The binder covered a surface of the heme utilization carrier protein HutX, from Desulfovibrionales, where several loops meet strands and the edge of a helix. All structures and binding effects described here were computed, and none is an experimental observation.

Target sequence: MKPFEIPSSLVQDVTAAVQENPGVMLRDLAQRFGVTEGAVAQALPAEMHAFAPVEAFDRVWEAMASWQAVTVIACTPGMIMEFKGTLPGGKHGHGMFNLHAENHPLGGHFFVKDLGAICFLSKPFFGLESHSVQFYNTRGEGMCAVYVGREGRKLIDAVRDAYMALRDAVCVREEK

Starting binder, 72 residues: MELSKELIDEMTDALLNATREEFKELLEEKIKEAEEEGDEEVAEFLKNILEQVKVSKDYGYFKSQVLRVIHD

The two are predicted to dock like this:
């Protein structure tokens, strides 16, 4: 599955950069190569990423909403919002997916019509194992990300296992 | 891996108040200390941070990511 049009040179450049520095951040590669983070994610080695069809959004979100703990990250110009806890469920309405759960502190509105890609990203984070679901818009820009939760700097095993099971269930397998 | 409160506090202060070069120097110092104490996991973690600070173009974004991981 290839949600974005990317040049073949980007695949070569990103692969070389990751081989040299497995922990290089997607933000840095996007700036270096003048592309979006979604384009960089698509150009990663096959073992570091997998795409689910955007039609799997409800299934993916519902599964993550059952996980013990996550970190939700949203970046805007001038701000990075980080929420550690559980992911709330939601309901479709008014052309959006509206985040809401009884007594849950995190709310919001996901403009699902803008969703272009769902990426299961598995790439080192300062040498630590890291797994996330990245939501990119149709242009390849980050909408938000949901990271497997940690206790300290160690991934919660049950959440890591649930992540892997979800990825295997919804993602299109890529041959190397 | 456990980070001491002292280490977290020193890194936080440097990320907020010092230059990129001063933060790199702090990392080099703390890596050496961790190695001398036999704290191989901490040393490796700090080396990974040092590797990224050397190549990061957006230092503000880099700082936010380090602050997130050390306060996990």
């Amino acid at each position: 599955m290839k949600p974005f049009e990317i040049p073949s040179s980007l695949v070569q450049d990103v692969t070389a950069a990751v081989q040299e520095n497995p922990g290089v951040m997607l933000r840095d590669l996007a700036q270096r190569f003048g592309v979006t983070e979604g384009a960089v994610a698509q150009a990663l080695p096959a073992e570091m990423h997998a795409f689910a069809p955007v039609e799997a959004f409800d299934r993916v979100w519902e599964a993550m909403a059952s996980w013990q703990a996550v970190t939700v990250i949203a970046c805007t110009p001038g701000m990075i919002m980080e929420f550690k806890g559980t992911l709330p469920g939601g309901k479709h309405g008014h052309g959006m997916f509206n985040l809401h759960a009884e007594n849950h502190p995190l709310g919001g509105h996901f403009f699902v019509k803008d969703l272009g890609a769902i990426c299961f990203l598995s790439k080192p984070f300062f040498g630590l194992e890291s797994h996330s679901v990245q939501f990119y818009n149709t242009r390849g820009e980050g909408m938000c990300a949901v990271y497997v939760g940690r206790e300290g700097r160690k991934l919660i095993d049950a959440v890591r296992d649930a992540y892997m099971a979800l990825r295997d269930a919804v993602c299109v397998r890529e041959e190397k | 891996m456990e980070l001491s409160k002292e280490l977290i506090d020193e890194m936080t202060d440097a990320l907020l108040n010092a230059t990129r070069e001063e933060f790199k120097e702090l990392l080099e110092e703390k890596i050496k200390e961790a190695e001398e104490e036999g704290d191989e996991e901490v040393a490796e973690f700090l080396k990974n941070i040092l590797e990224q600070v050397k190549v990061s173009k957006d230092y503000g974004y880099f700082k936010s990511q380090v602050l997130r991981v050390i306060h996990d």

The first mutant, Y61R, replaced a tyrosine in binder helix 4 that lay against target M25, R27 and I80. The swap was predicted to impair binding severely, and no reliable pose emerged. Arginine likely suited neither the two nonpolar neighbors nor the positive charge of R27.

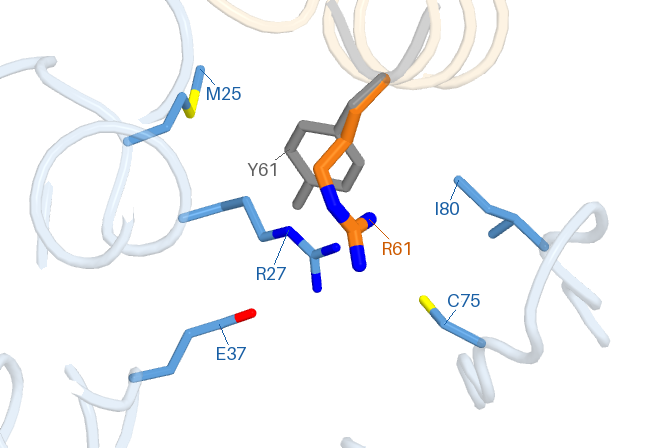
Y61R near target M25, R27 and I80, with the old side chain gray, the new one orange and target residues blue. Dashes in these pictures mark polar contacts in a single prediction; the discussion ignores those that don't recur across predictions.

F62V+V69A shrank two helix 4 residues: F62 touched target F126, while V69 touched F125 and F126 and made a backbone hydrogen bond to R153. With both swaps, the binder was modelled as binding more avidly, and this became the working design. A69 kept those contacts, V62 only grazed target M25, and binder F45 gained F126 as Q65 lost F125. Smaller side chains perhaps let the target rings settle differently, although neither swap was tested alone.

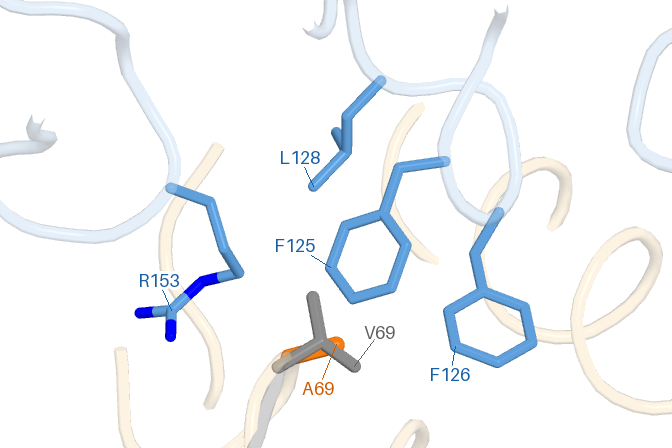
V69A beside target F125, F126 and R153.

I49V+Q52N shortened two helix 3 residues that touched target F126; Q52 also met G23 and hydrogen-bonded to N21. The pair was expected to leave binding about as it was, and was not kept. Both new residues still reached F126, suggesting that the lost N21 and G23 contacts were dispensable here.

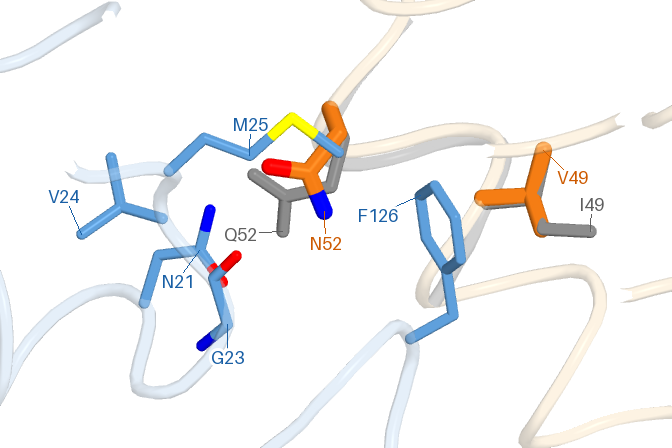
I49V+Q52N near target N21, G23 and F126.

E51I replaced a helix 3 glutamate resting against target N21. It was predicted to improve binding and joined the working design. The isoleucine scarcely reached N21, so the contacts did not explain the gain.

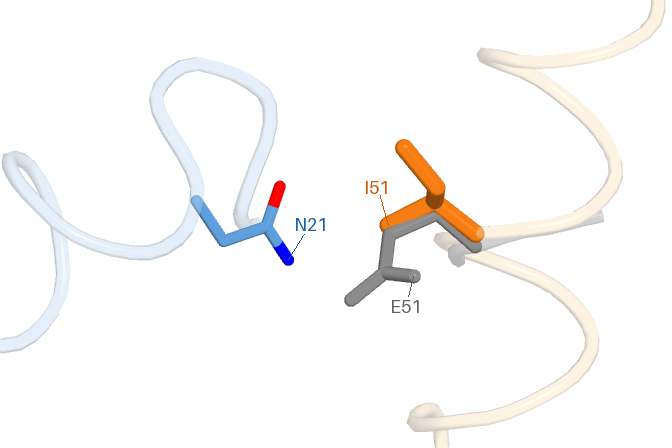
E51I beside target N21.

L3I+R68H altered an N-terminal leucine touching target R153 and a helix 4 arginine that lay against I73 and F125 and formed a salt bridge with E82. This mutant was computed to bind far less avidly. I3 still met R153, whereas H68 traded I73 for T71 and the salt bridge for a hydrogen bond. The lost charge pair was a plausible cause, though this mutant could not separate the swaps.

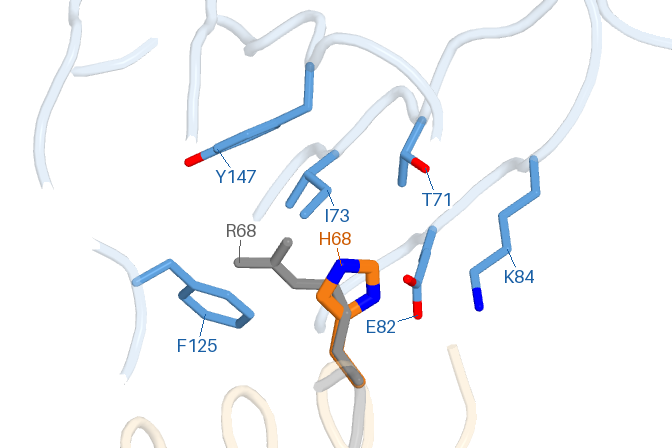
R68H among target T71, I73, E82 and F125.

V66W+R68H combined the same arginine swap with replacement of a helix 4 valine touching target F126. The combination was expected to weaken binding greatly, and its placement on the target was uncertain. Tryptophan may have crowded F126, but its effect could not be distinguished from that of R68H.

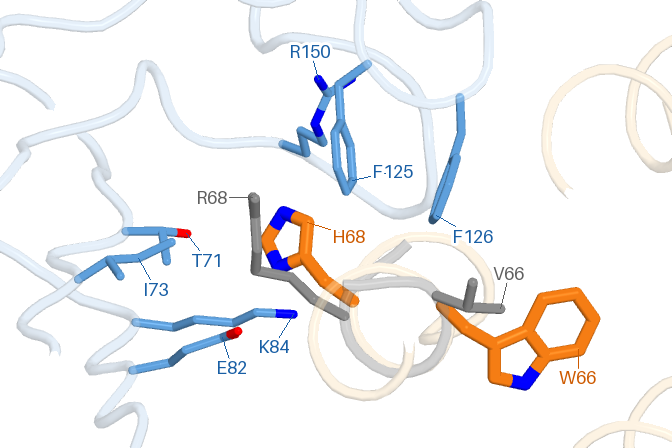
V66W+R68H near target E82, F125 and F126.

R68H was next made alone, replacing the partner of target I73, E82 and F125. It was predicted to impair binding severely, enough to account for both preceding results. Histidine again touched T71 and F125 and hydrogen-bonded to E82, but a shorter, mostly neutral side chain apparently could not stand in for arginine.

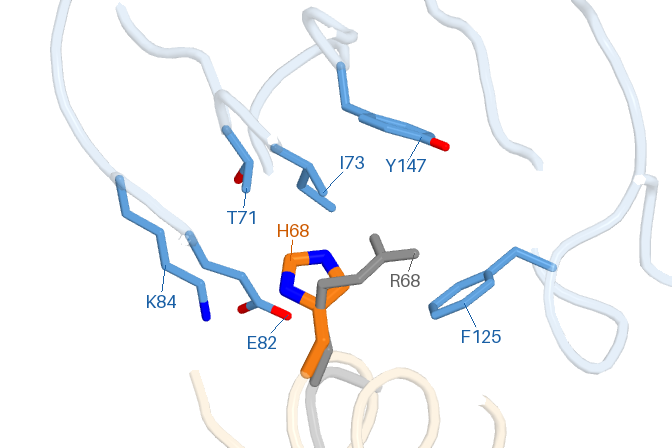
R68H alone, near target T71, I73, E82 and F125.

R68K put a different positive residue in place of the arginine paired with target E82. With it, the binder was modelled as binding much less avidly. Lysine preserved the packing against I73, E82 and F125 but formed no salt bridge. Charge alone thus seemed insufficient, and the reach and shape of arginine's guanidinium group likely mattered.

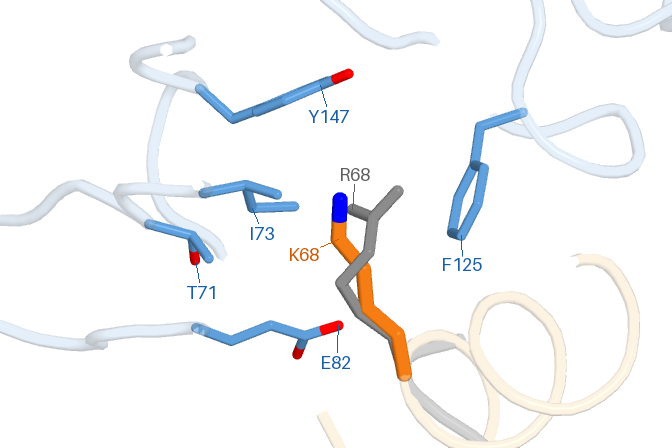
R68K near target I73, E82 and F125.

L3S+A69M changed the leucine on target R153 and the alanine against F125 and F126. The swaps were expected to weaken binding sharply, and yielded no dependable pose. Methionine may have been too long for the space beside the rings, or serine too small to cover R153.

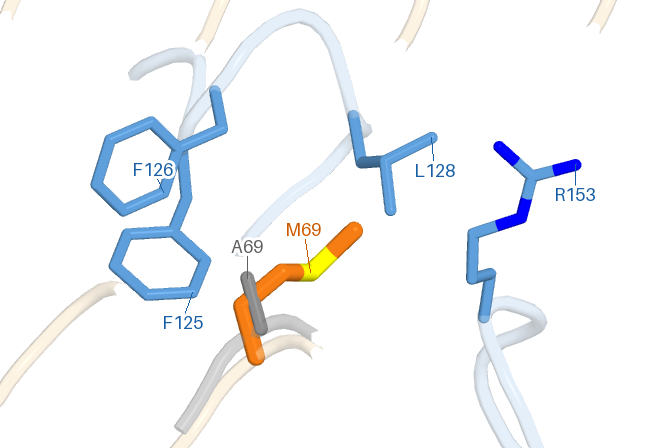
A69M beside target F125, F126 and R153.

F45L+I49K altered two helix 3 residues: F45 contacted target F126, L128 and R153, and I49 contacted F126. Together the swaps were predicted to impair binding heavily, leaving the complex poorly defined. Removing an aromatic ring and placing a charge beside F126 could each have disrupted this hydrophobic cluster.

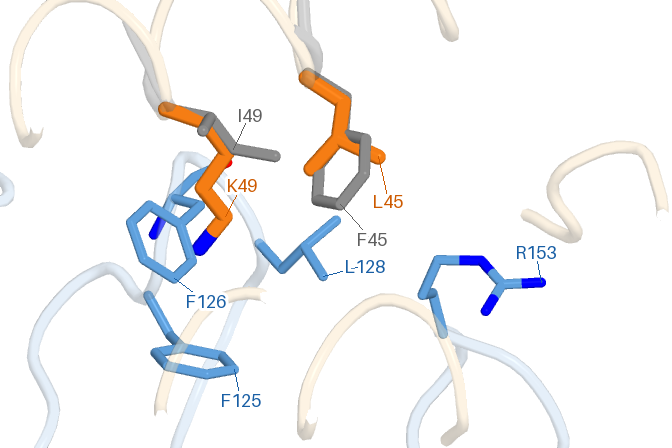
F45L+I49K laid onto the earlier design's pose, near target F126, L128 and R153.

S56N+Q65M replaced a loop serine hydrogen-bonded to target D28 and a helix 4 glutamine lying on M25 and F126. The resulting binder was computed to bind far less avidly. M65 added contact with F125, but N56 touched D28 without the hydrogen bond, and the salt bridges from binder D58 to target R27 and binder R68 to target E82 disappeared. These polar losses likely outweighed the extra packing, whichever swap caused them.

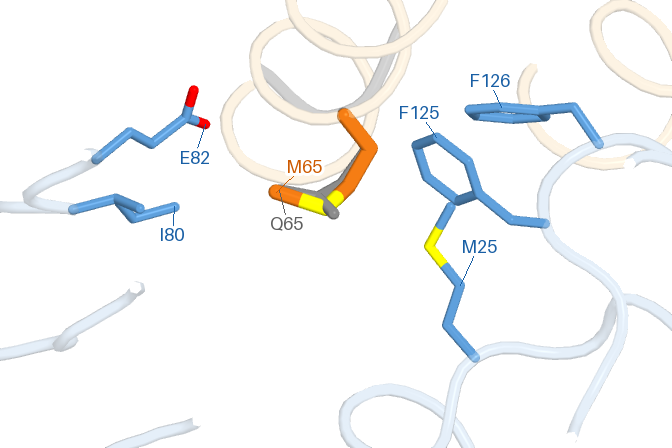
Q65M near target M25, F125 and F126.

I51K+A69V changed the isoleucine that skimmed target N21 and the alanine on F125 and F126. This pair was expected to weaken binding substantially. K51 rested against N21, and V69 kept both rings and made a backbone hydrogen bond to R153. Binder V62 gained target F126 and Q65 gained F125, while F45 lost F126 and Q52 lost G23. This reshuffling did not clearly explain so large a drop.

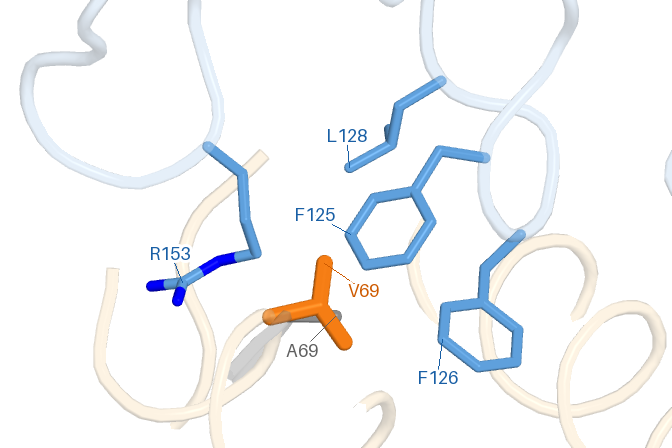
A69V beside target F125, F126 and R153.

V55A+K63A trimmed a helix 3 valine that hardly reached target N21 and a helix 4 lysine with no lasting target contact. The swaps were predicted to improve binding and were carried into the working design. Neither alanine added a contact, but binder V62 now packed against target M25 and F126. The benefit was presumably indirect, perhaps through helix stability or positioning, and could not be assigned to either swap.

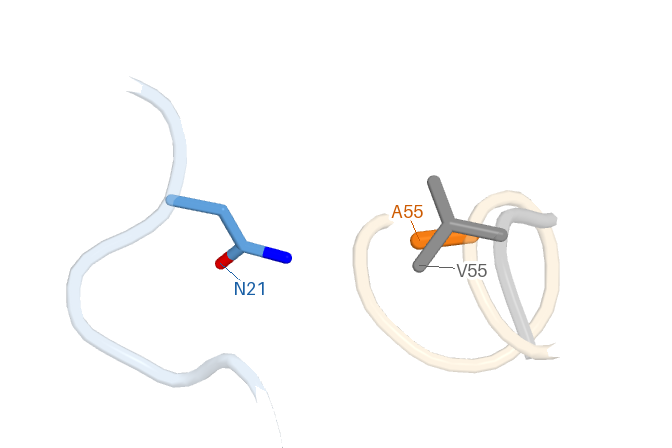
V55A near target N21.

Q52R replaced the glutamine that hydrogen-bonded to target N21 and touched G23 and F126. With arginine, the binder was modelled as binding much less avidly. R52 met V24 and F126 and formed a salt bridge with D28, and binder H71 gained a backbone hydrogen bond to target K84. However, binder S56 lost its bond to D28, and V62 left M25 and F126. Since asparagine had been tolerated without the N21 bond, disturbance of these neighbors was the likelier cause.

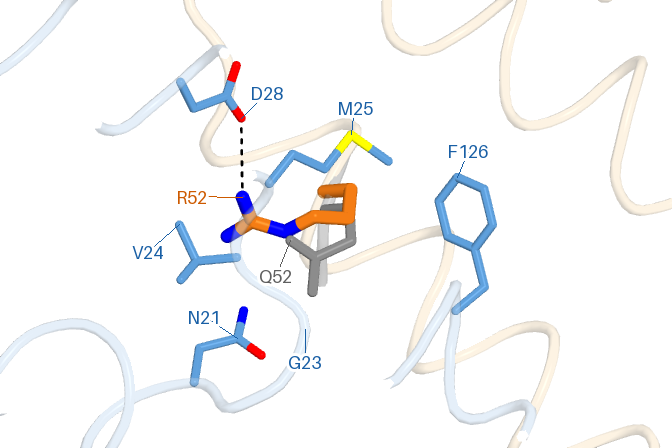
Q52R near target N21, V24, D28 and F126.

A69V+D72S changed the alanine on target F125 and F126 and the terminal aspartate, which formed a salt bridge with R150 and a backbone hydrogen bond to K84. The pair was expected to leave binding essentially unchanged, and was not adopted. V69 retained both rings, while S72 hydrogen-bonded to the backbone of target G152 instead. Valine's tolerance here cast suspicion on I51K in the earlier pairing, although the backgrounds differed.

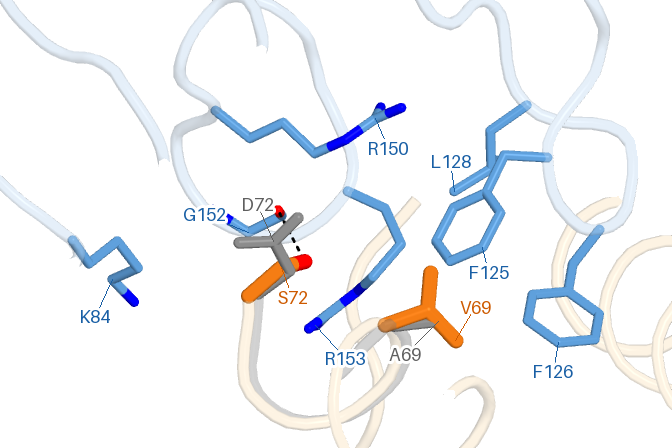
A69V+D72S near target F125, F126, R150 and G152.

The best design overall therefore carried E51I+V55A+F62V+K63A+V69A. It was predicted to bind far better than the starting binder, with a confidently modelled interface.

Final sequence: MELSKELIDEMTDALLNATREEFKELLEEKIKEAEEEGDEEVAEFLKNILIQVKASKDYGYVASQVLRAIHD

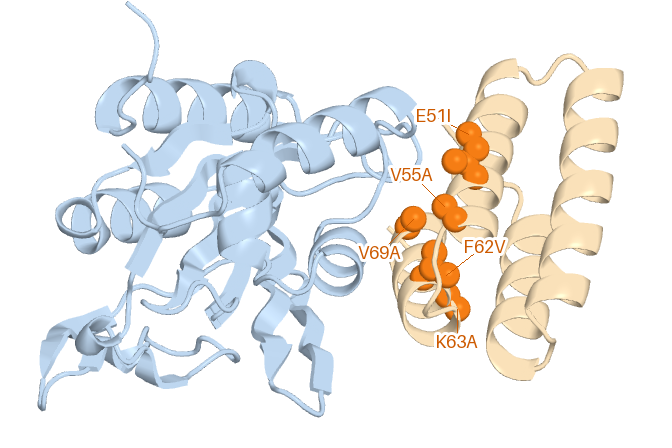
The final complex, with the target pale blue, the binder pale orange and side chains that differ from the start as orange spheres.

Overall, the predictions favored hydrophobic cover for target F126 from binder F45, I49, V62, V66 and A69, with compact side chains at 62 and 69. They favored arginine at binder position 68, paired with target E82, and tyrosine over arginine at 61, against target M25, R27 and I80. The best design also retained Q65 on target M25 and F126, and the polar links from binder S56 and D58 to target D28 and R27. Near the rim, isoleucine was preferred at binder position 51, as was the alanine pair at 55 and 63, while the D72 salt bridge appeared replaceable.

The clearest swaps to avoid were arginine at binder position 52 or 61 and histidine or lysine at 68. Lysine at 49 or 51, tryptophan at 66 and methionine at 65 or 69 were suspect, but appeared only alongside other swaps. A new contact offered no predicted advantage when established ones were lost with it.